# Reading a minibinder interface on Leptospira 4a-hydroxytetrahydrobiopterin dehydratase

The target is 4a-hydroxytetrahydrobiopterin dehydratase from Leptospira.

Target sequence: MRELPKILTDLEIQNLLQTEDDWKLETNEGISFFTFYKEFKNFNEAFVFITKLALVSEKLDHHAEIWNEYNKVRLKLFTHETNSLTTKDKDWITQVMV

Starting minibinder: MKLYNMDEEPDAFRIVFSDRGDKRILLLIPIKDGKEIFELEFEMIGKGNDLVFKSKDKSAFEILRELYEKYPEEAKDYTLAIEAILKSQ

Co-folded model of the target and the binder:
């Protein structure tokens, strides 16, 4: 478990983002991250989503920053070990969005 | 043990989630006239497919139960979260 995860190619990033409307690519100070923003119908729907995020994060041992205010959720995701976007980030997004 | 001002009658509740990688925190905050009365802090911990909530202040669960019982209409939008927390004690 000491190997670094594979860094995503531009094509892999584009393919992921084509299917995930609420996810975007942002670059700040040379570091790229996936960001997410969504307003849910109510708090209960946001909470169900957040609990799913928590369980996936534990399963994959990979965590996004989560900010929530009532029905609003913002996420920020990247791989700290590499300061980049890796297969860990893709797997996380794929599992939380299923 | 923290001091929880139960003399104030909340007219709303707010829940805030924060996850910065090594700690997942849920704050439940009774509100009166737009001002926070106090914060109840719980740590969200995953266990297999289930969530468990813990608190460094064990009285937080009892205070939450009292708030939920006393102010059900003000808390009705948060029933899933509150019940999940109370099941963890």
């Amino acid at each position: 478990m000491r190997e670094l995860p594979k860094i995503l190619t531009d094509l892999e990033i584009q393919n992921l983002l084509q299917t995930e409307d609420d996810w975007k690519l942002e670059t700040n100070e040379g570091i790229s991250f996936f960001t997410f923003y969504k307003e849910f119908k109510n708090f209960n729907e946001a909470f169900v989503f957040i609990t799913k995020l928590a369980l996936v994060s534990e399963k994959l041992d990979h965590h996004a920053e989560i900010w929530n205010e009532y029905n609003k959720v913002r996420l920020k995701l990247f791989t700290h070990e590499t300061n980049s976007l890796t297969t860990k980030d893709k797997d996380w997004i794929t599992q939380v969005m299923v | 043990m923290k001091l929880y001002n139960m003399d104030e009658e909340p007219d709303a509740f707010r829940i805030v989630f924060s996850d910065r990688g090594d700690k997942r925190i849920l704050l439940l905050i009774p509100i009166k006239d737009g001002k926070e009365i106090f914060e109840l802090e719980f740590e969200m911990i995953g266990k297999g497919n289930d969530l468990v909530f813990k608190s460094k202040d064990k009285s937080a669960f009892e205070i939450l139960r009292e708030l939920y019982e006393k102010y059900p209409e003000e808390a009705k939008d948060y029933t899933l979260a509150i019940e999940a927390i109370l099941k963890s004690q």

Every structure and outcome here is a computational prediction about the binding interface, and none is measured.

## The first strand and second helix

If F17L/L80M were made, binding would probably be compromised. In the starting binder, F17 on strand 1 lies against target I50 and N68, while L80 on helix 2 meets target N44 and F47. The candidate cannot be placed reliably on the target, so neither change can be singled out.

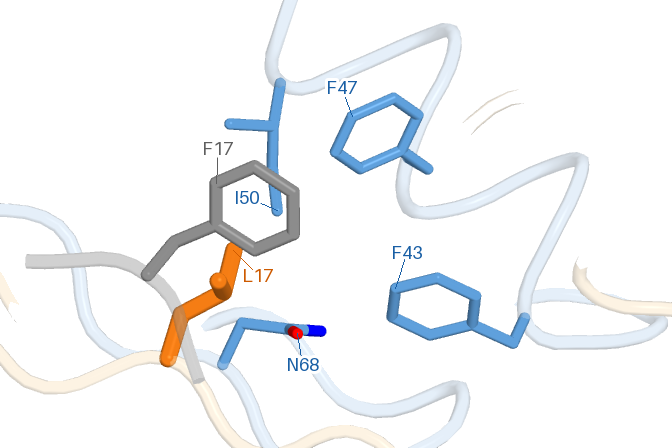
F17L beside target F43, F47, I50 and N68, with the old side chain gray, the new one orange and the target's residues blue. These views use one predicted model apiece and draw its polar contacts as dashes; only those that persist from model to model count as bonds in the text.

The binder with D19T is expected to bind less avidly than the parent sequence, which is still the starting design. Binder D19, on strand 1, rests against target I66, and their backbones share a hydrogen bond. No dependable arrangement emerges with threonine, whose branching close to the backbone may suit this spot poorly.

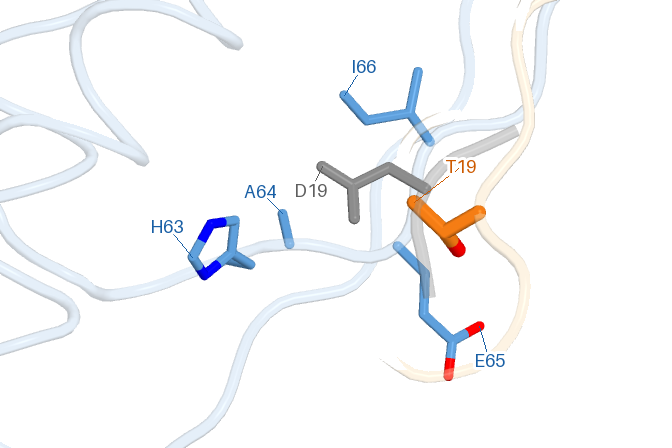
D19T overlaid on the parent's pose, near target H63, A64, E65 and I66.

## The fourth strand, the loops and the strand pairing

For L51I, the predicted verdict is stabilizing for binding. On binder strand 4, isoleucine touches the same target helix residues as leucine, T51 and L55, and binder F53 gains contact with target F47. Moving the branch point plausibly lets this strand settle better against the helix. L51I is carried forward.

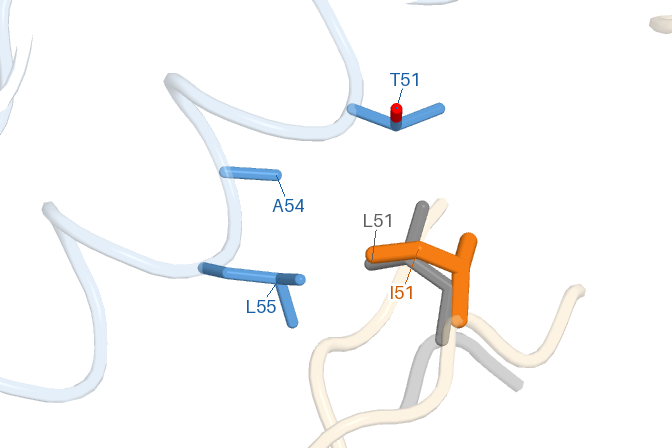
L51I with target T51, A54 and L55.

With G48P/D77E, modelled binding deteriorates sharply relative to the new parent sequence. Both positions are in binder loops, where G48 grazes target L55 and D77 leans on target Y70. Proline restricts the backbone and glutamate pushes the charge farther out, but without a trustworthy complex either could be responsible.

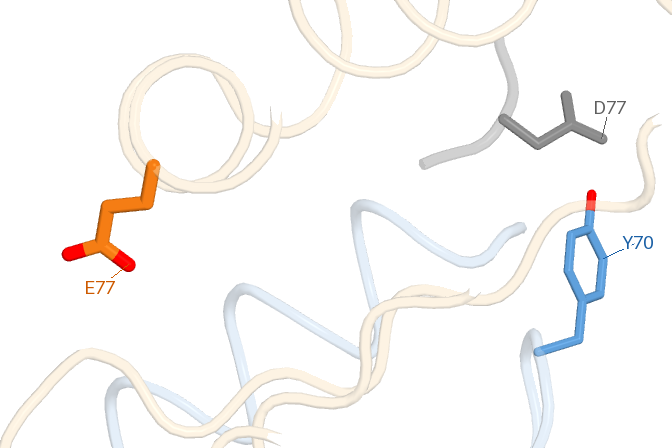
D77E superimposed on the parent's pose, beside target Y70.

With G48I alone, computed binding comes out far weaker than for the parent sequence. The glycine's faint contact with target L55 hardly explains this, and the candidate has no clear placement. The binder loop may need a conformation, or a tight clearance, that glycine allows.

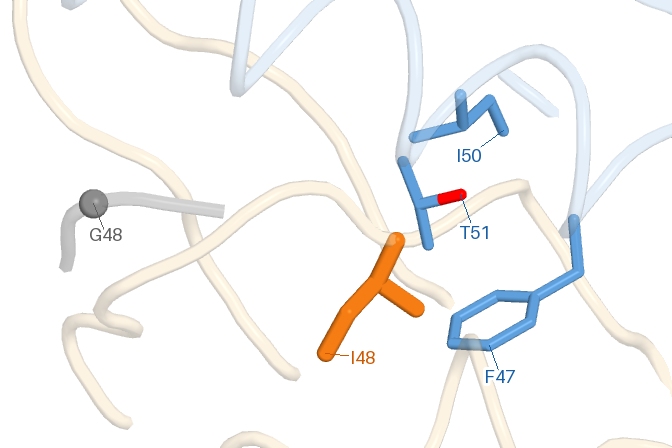
G48I laid over the parent's pose, with target F47, I50 and T51.

If D19Y were made, binding would probably suffer. The model no longer positions the binder with any certainty, so the fate of the backbone pairing with target I66 is unknown. Since both threonine and tyrosine fall short, aspartate's particular shape or charge may matter here.

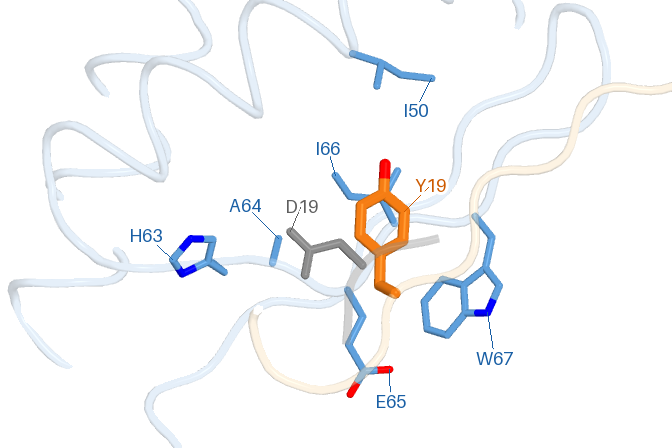
D19Y overlaid on the parent's pose, with target I50 and H63 through W67.

## The sheet face and the helix beside it

The binder with F17I/G46A is predicted to bind far more avidly than the parent sequence. Binder I17 keeps the contacts with target I50 and N68, including the backbone hydrogen bond to N68, and adds target F47. On binder strand 3, G46 only brushes target L55 and E58, whereas alanine sits against target A54 and E58.

Nearby, binder D19 trades its backbone pairing with target I66 for another hydrogen bond to that residue's backbone. Binder R24 leaves target A54 and bonds to the backbone of target A64. Compact aliphatic groups seem to fit the target helix well, though the two changes cannot be credited separately. Both are carried forward.

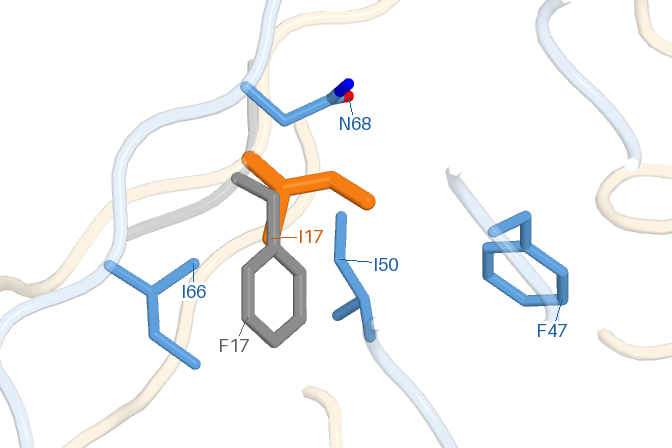
F17I among target F47, I50, I66 and N68.

R24M/L80I is predicted to destabilize binding. Methionine at position 24, on binder strand 2, touches target A54 and I66 but cannot make arginine's hydrogen bond to target A64. Binder I80 still meets target N44 and F47, yet loses the backbone hydrogen bond to N44. Binder D19 returns to backbone pairing with target I66, and binder D77 bonds to target Y70, apparently without making up the difference.

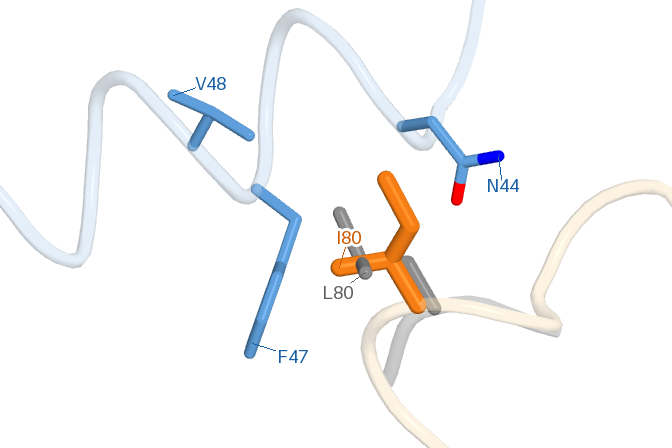
L80I with target N44, F47 and V48.

For R24M/A84S, expected binding falls steeply relative to the parent sequence. The side chain that bonds to target A64 is gone again, and serine puts a hydroxyl where A84, on binder helix 2, meets the ring of target F47. Burying that polar group could be costly, but no reliable complex is available to check.

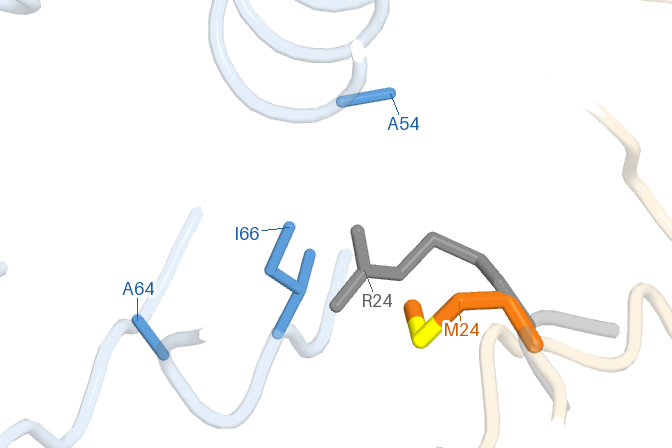
R24M superimposed on the parent's pose, near target A54, A64 and I66.

With I17Y/A46L, predicted binding comes out much weaker than for the parent sequence. Binder Y17 retains target I50 and N68 but exchanges target F47 for I66. Binder L46 adds target L55 to A54 and E58. Binder R24 shifts to target A54 and a salt bridge with target E58, and both it and binder D19 lose their hydrogen bonds to the target backbone. The extra bulk may displace interactions worth more than those it creates.

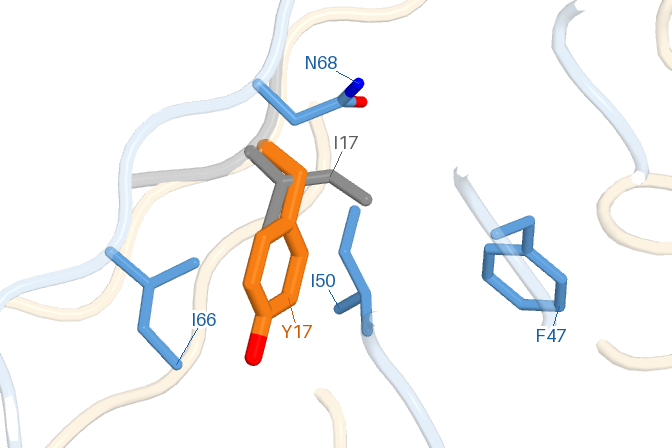
I17Y with target F47, I50, I66 and N68.

If I15L/L26E were made, binding would probably be severely compromised. Binder I15, on strand 1, rests on target F43, while L26, on strand 2, skims target F47. The candidate finds no convincing fit. A carboxylate beside these aromatic rings is a likely liability, although the reshaped position 15 may contribute.

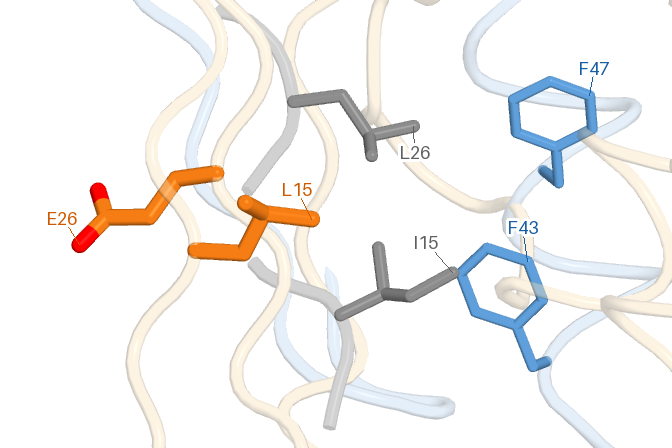
I15L/L26E laid over the parent's pose, with target F43 and F47.

The binder with R24I/A81W is expected to bind far less avidly than the parent sequence. Isoleucine cannot replace arginine's hydrogen bond to target A64, and tryptophan is probably too large where A81, on binder helix 2, nestles against target F43 and F47. Both ideas rest on the parent's structure, since this candidate's placement is uncertain.

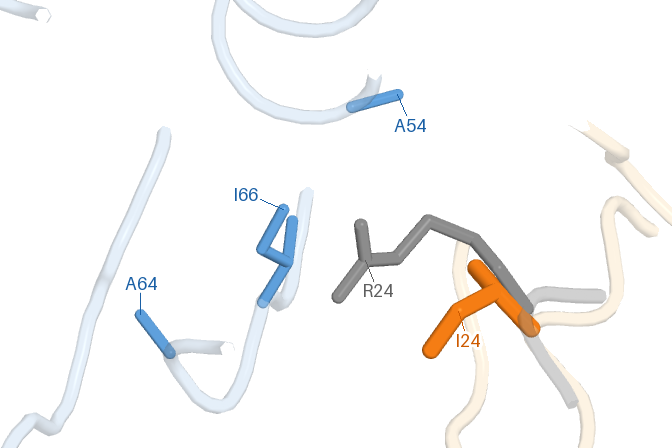
R24I overlaid on the parent's pose, near target A54, A64 and I66.

For M44I/N49S, the computed verdict is strongly destabilizing for binding. M44, on binder strand 3, reaches target I50, whereas isoleucine holds no consistent contact with the target. Binder loop position 49 stays at the fringe of target L55 either way. Losing methionine's long, flexible reach is the likelier cause, though it is not tested alone.

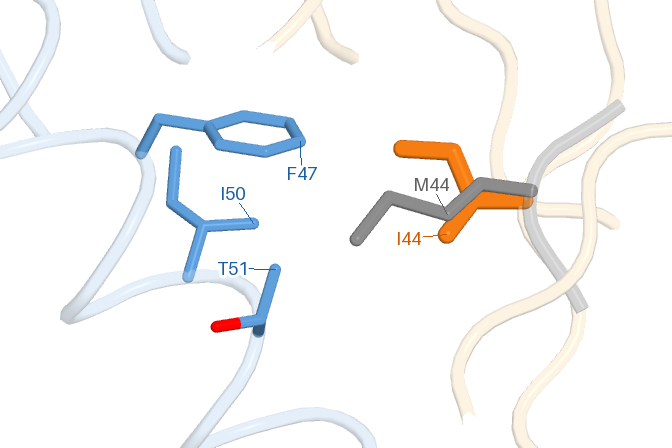
M44I with target F47, I50 and T51.

With I51M/A84I, modelled binding deteriorates greatly relative to the parent sequence. Binder I51 fits against target T51 and L55, and binder A84 against target F47. Longer or bulkier replacements may crowd the target helix, but the candidate yields no dependable bound structure.

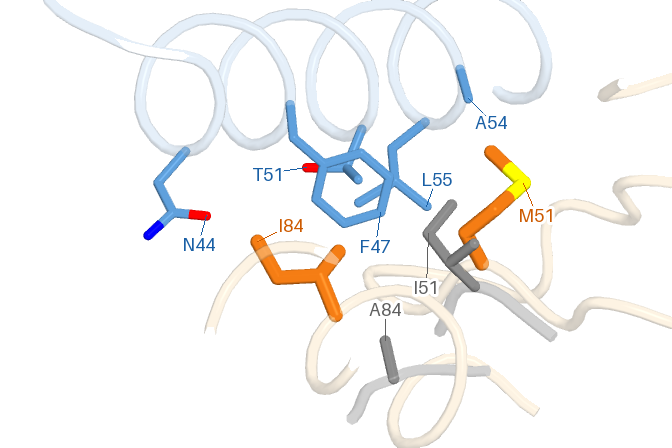
I51M/A84I superimposed on the parent's pose, with target N44, F47, T51, A54 and L55.

## The rim and the aromatic patch

With S18F/D50E, predicted binding comes out stronger than for the parent sequence. Before and after, binder position 18 on strand 1 only grazes target I66 and W67, and position 50 on strand 4 only grazes target L55. These contacts do not explain the gain. Both changes are carried forward.

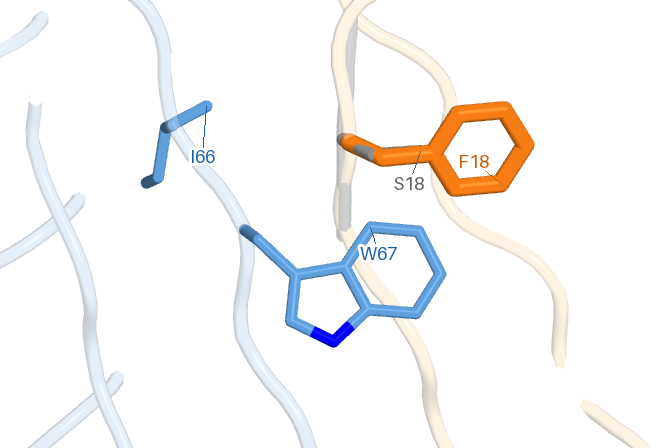
S18F beside target I66 and W67.

If V16I/F18Y were made, binding would probably stay about the same. These conservative changes on binder strand 1 keep the same glancing contacts, position 16 with target W67, N68 and E69, and position 18 with target I66 and W67. The rim seems to have room for both, and the parent sequence stays as it is.

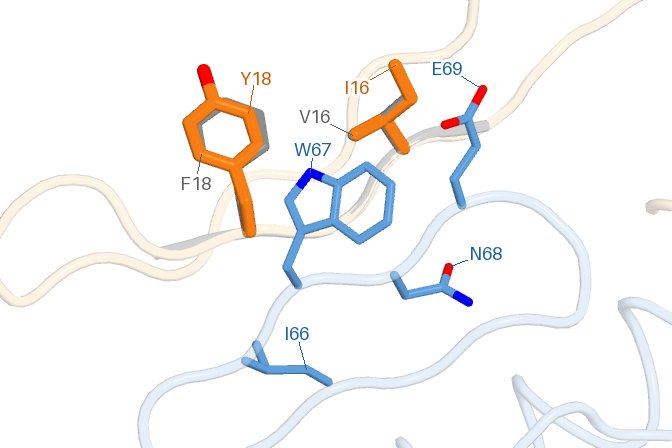
V16I/F18Y along target I66, W67, N68 and E69.

The binder with I17Y/A81V is predicted to bind much less avidly than the parent sequence. Binder Y17 again swaps target F47 for I66. Binder V81 keeps target F43 and F47, but along the same helix T79 and L80 lose their hydrogen bonds to target N44, and A84 loses target F47. Valine may wedge the helix away, although tyrosine could share the blame.

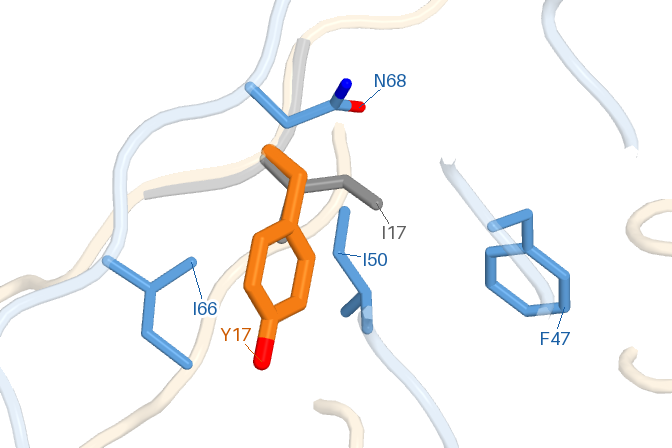
I17Y among target F47, I50, I66 and N68.

## The whole interface

The best design overall carries F17I/S18F/G46A/D50E/L51I. Its interface is modelled with confidence, and its predicted binding is far better than that of the starting design.

Best sequence: MKLYNMDEEPDAFRIVIFDRGDKRILLLIPIKDGKEIFELEFEMIAKGNEIVFKSKDKSAFEILRELYEKYPEEAKDYTLAIEAILKSQ

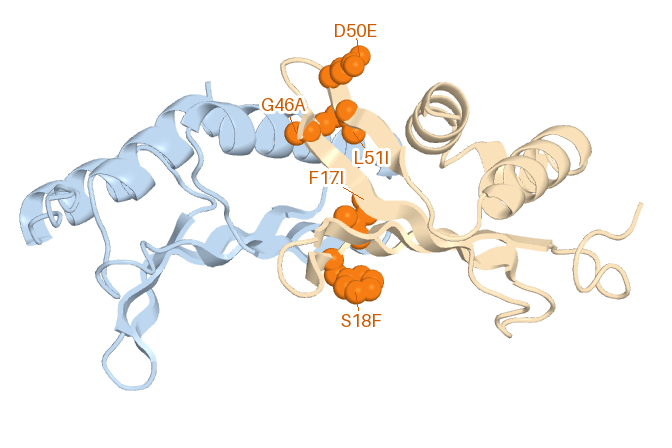
The final complex, with the target pale blue, the binder pale orange and the side chains that differ from the start as orange spheres.

The predictions favor closely fitted hydrophobic side chains along the target helix from F43 to L55. On the binder's sheet, that means isoleucine at 15, 17 and 51, a long methionine at 44, a small alanine at 46 and phenylalanine at 53. On binder helix 2 and the adjoining loop, A81 and A84 lie against target F47 while Y78 covers target F43 and Y70. Several of these preferences rest on paired changes, and F53 and Y78 are never varied.

Around that core, the predictions favor keeping the polar anchors: binder D19 and R24 bonded to the target backbone at I66 and A64, and binder T79 and the L80 backbone bonded to target N44. The best model also has a salt bridge from binder R14 to target E69, and binder rim positions 16 and 18 tolerate conservative changes. The predictions argue against replacing binder G48 or D19 and, on the evidence of paired changes, against removing R24, putting tyrosine at 17, going larger than alanine at 46, 81 or 84, or placing polar groups against target F47.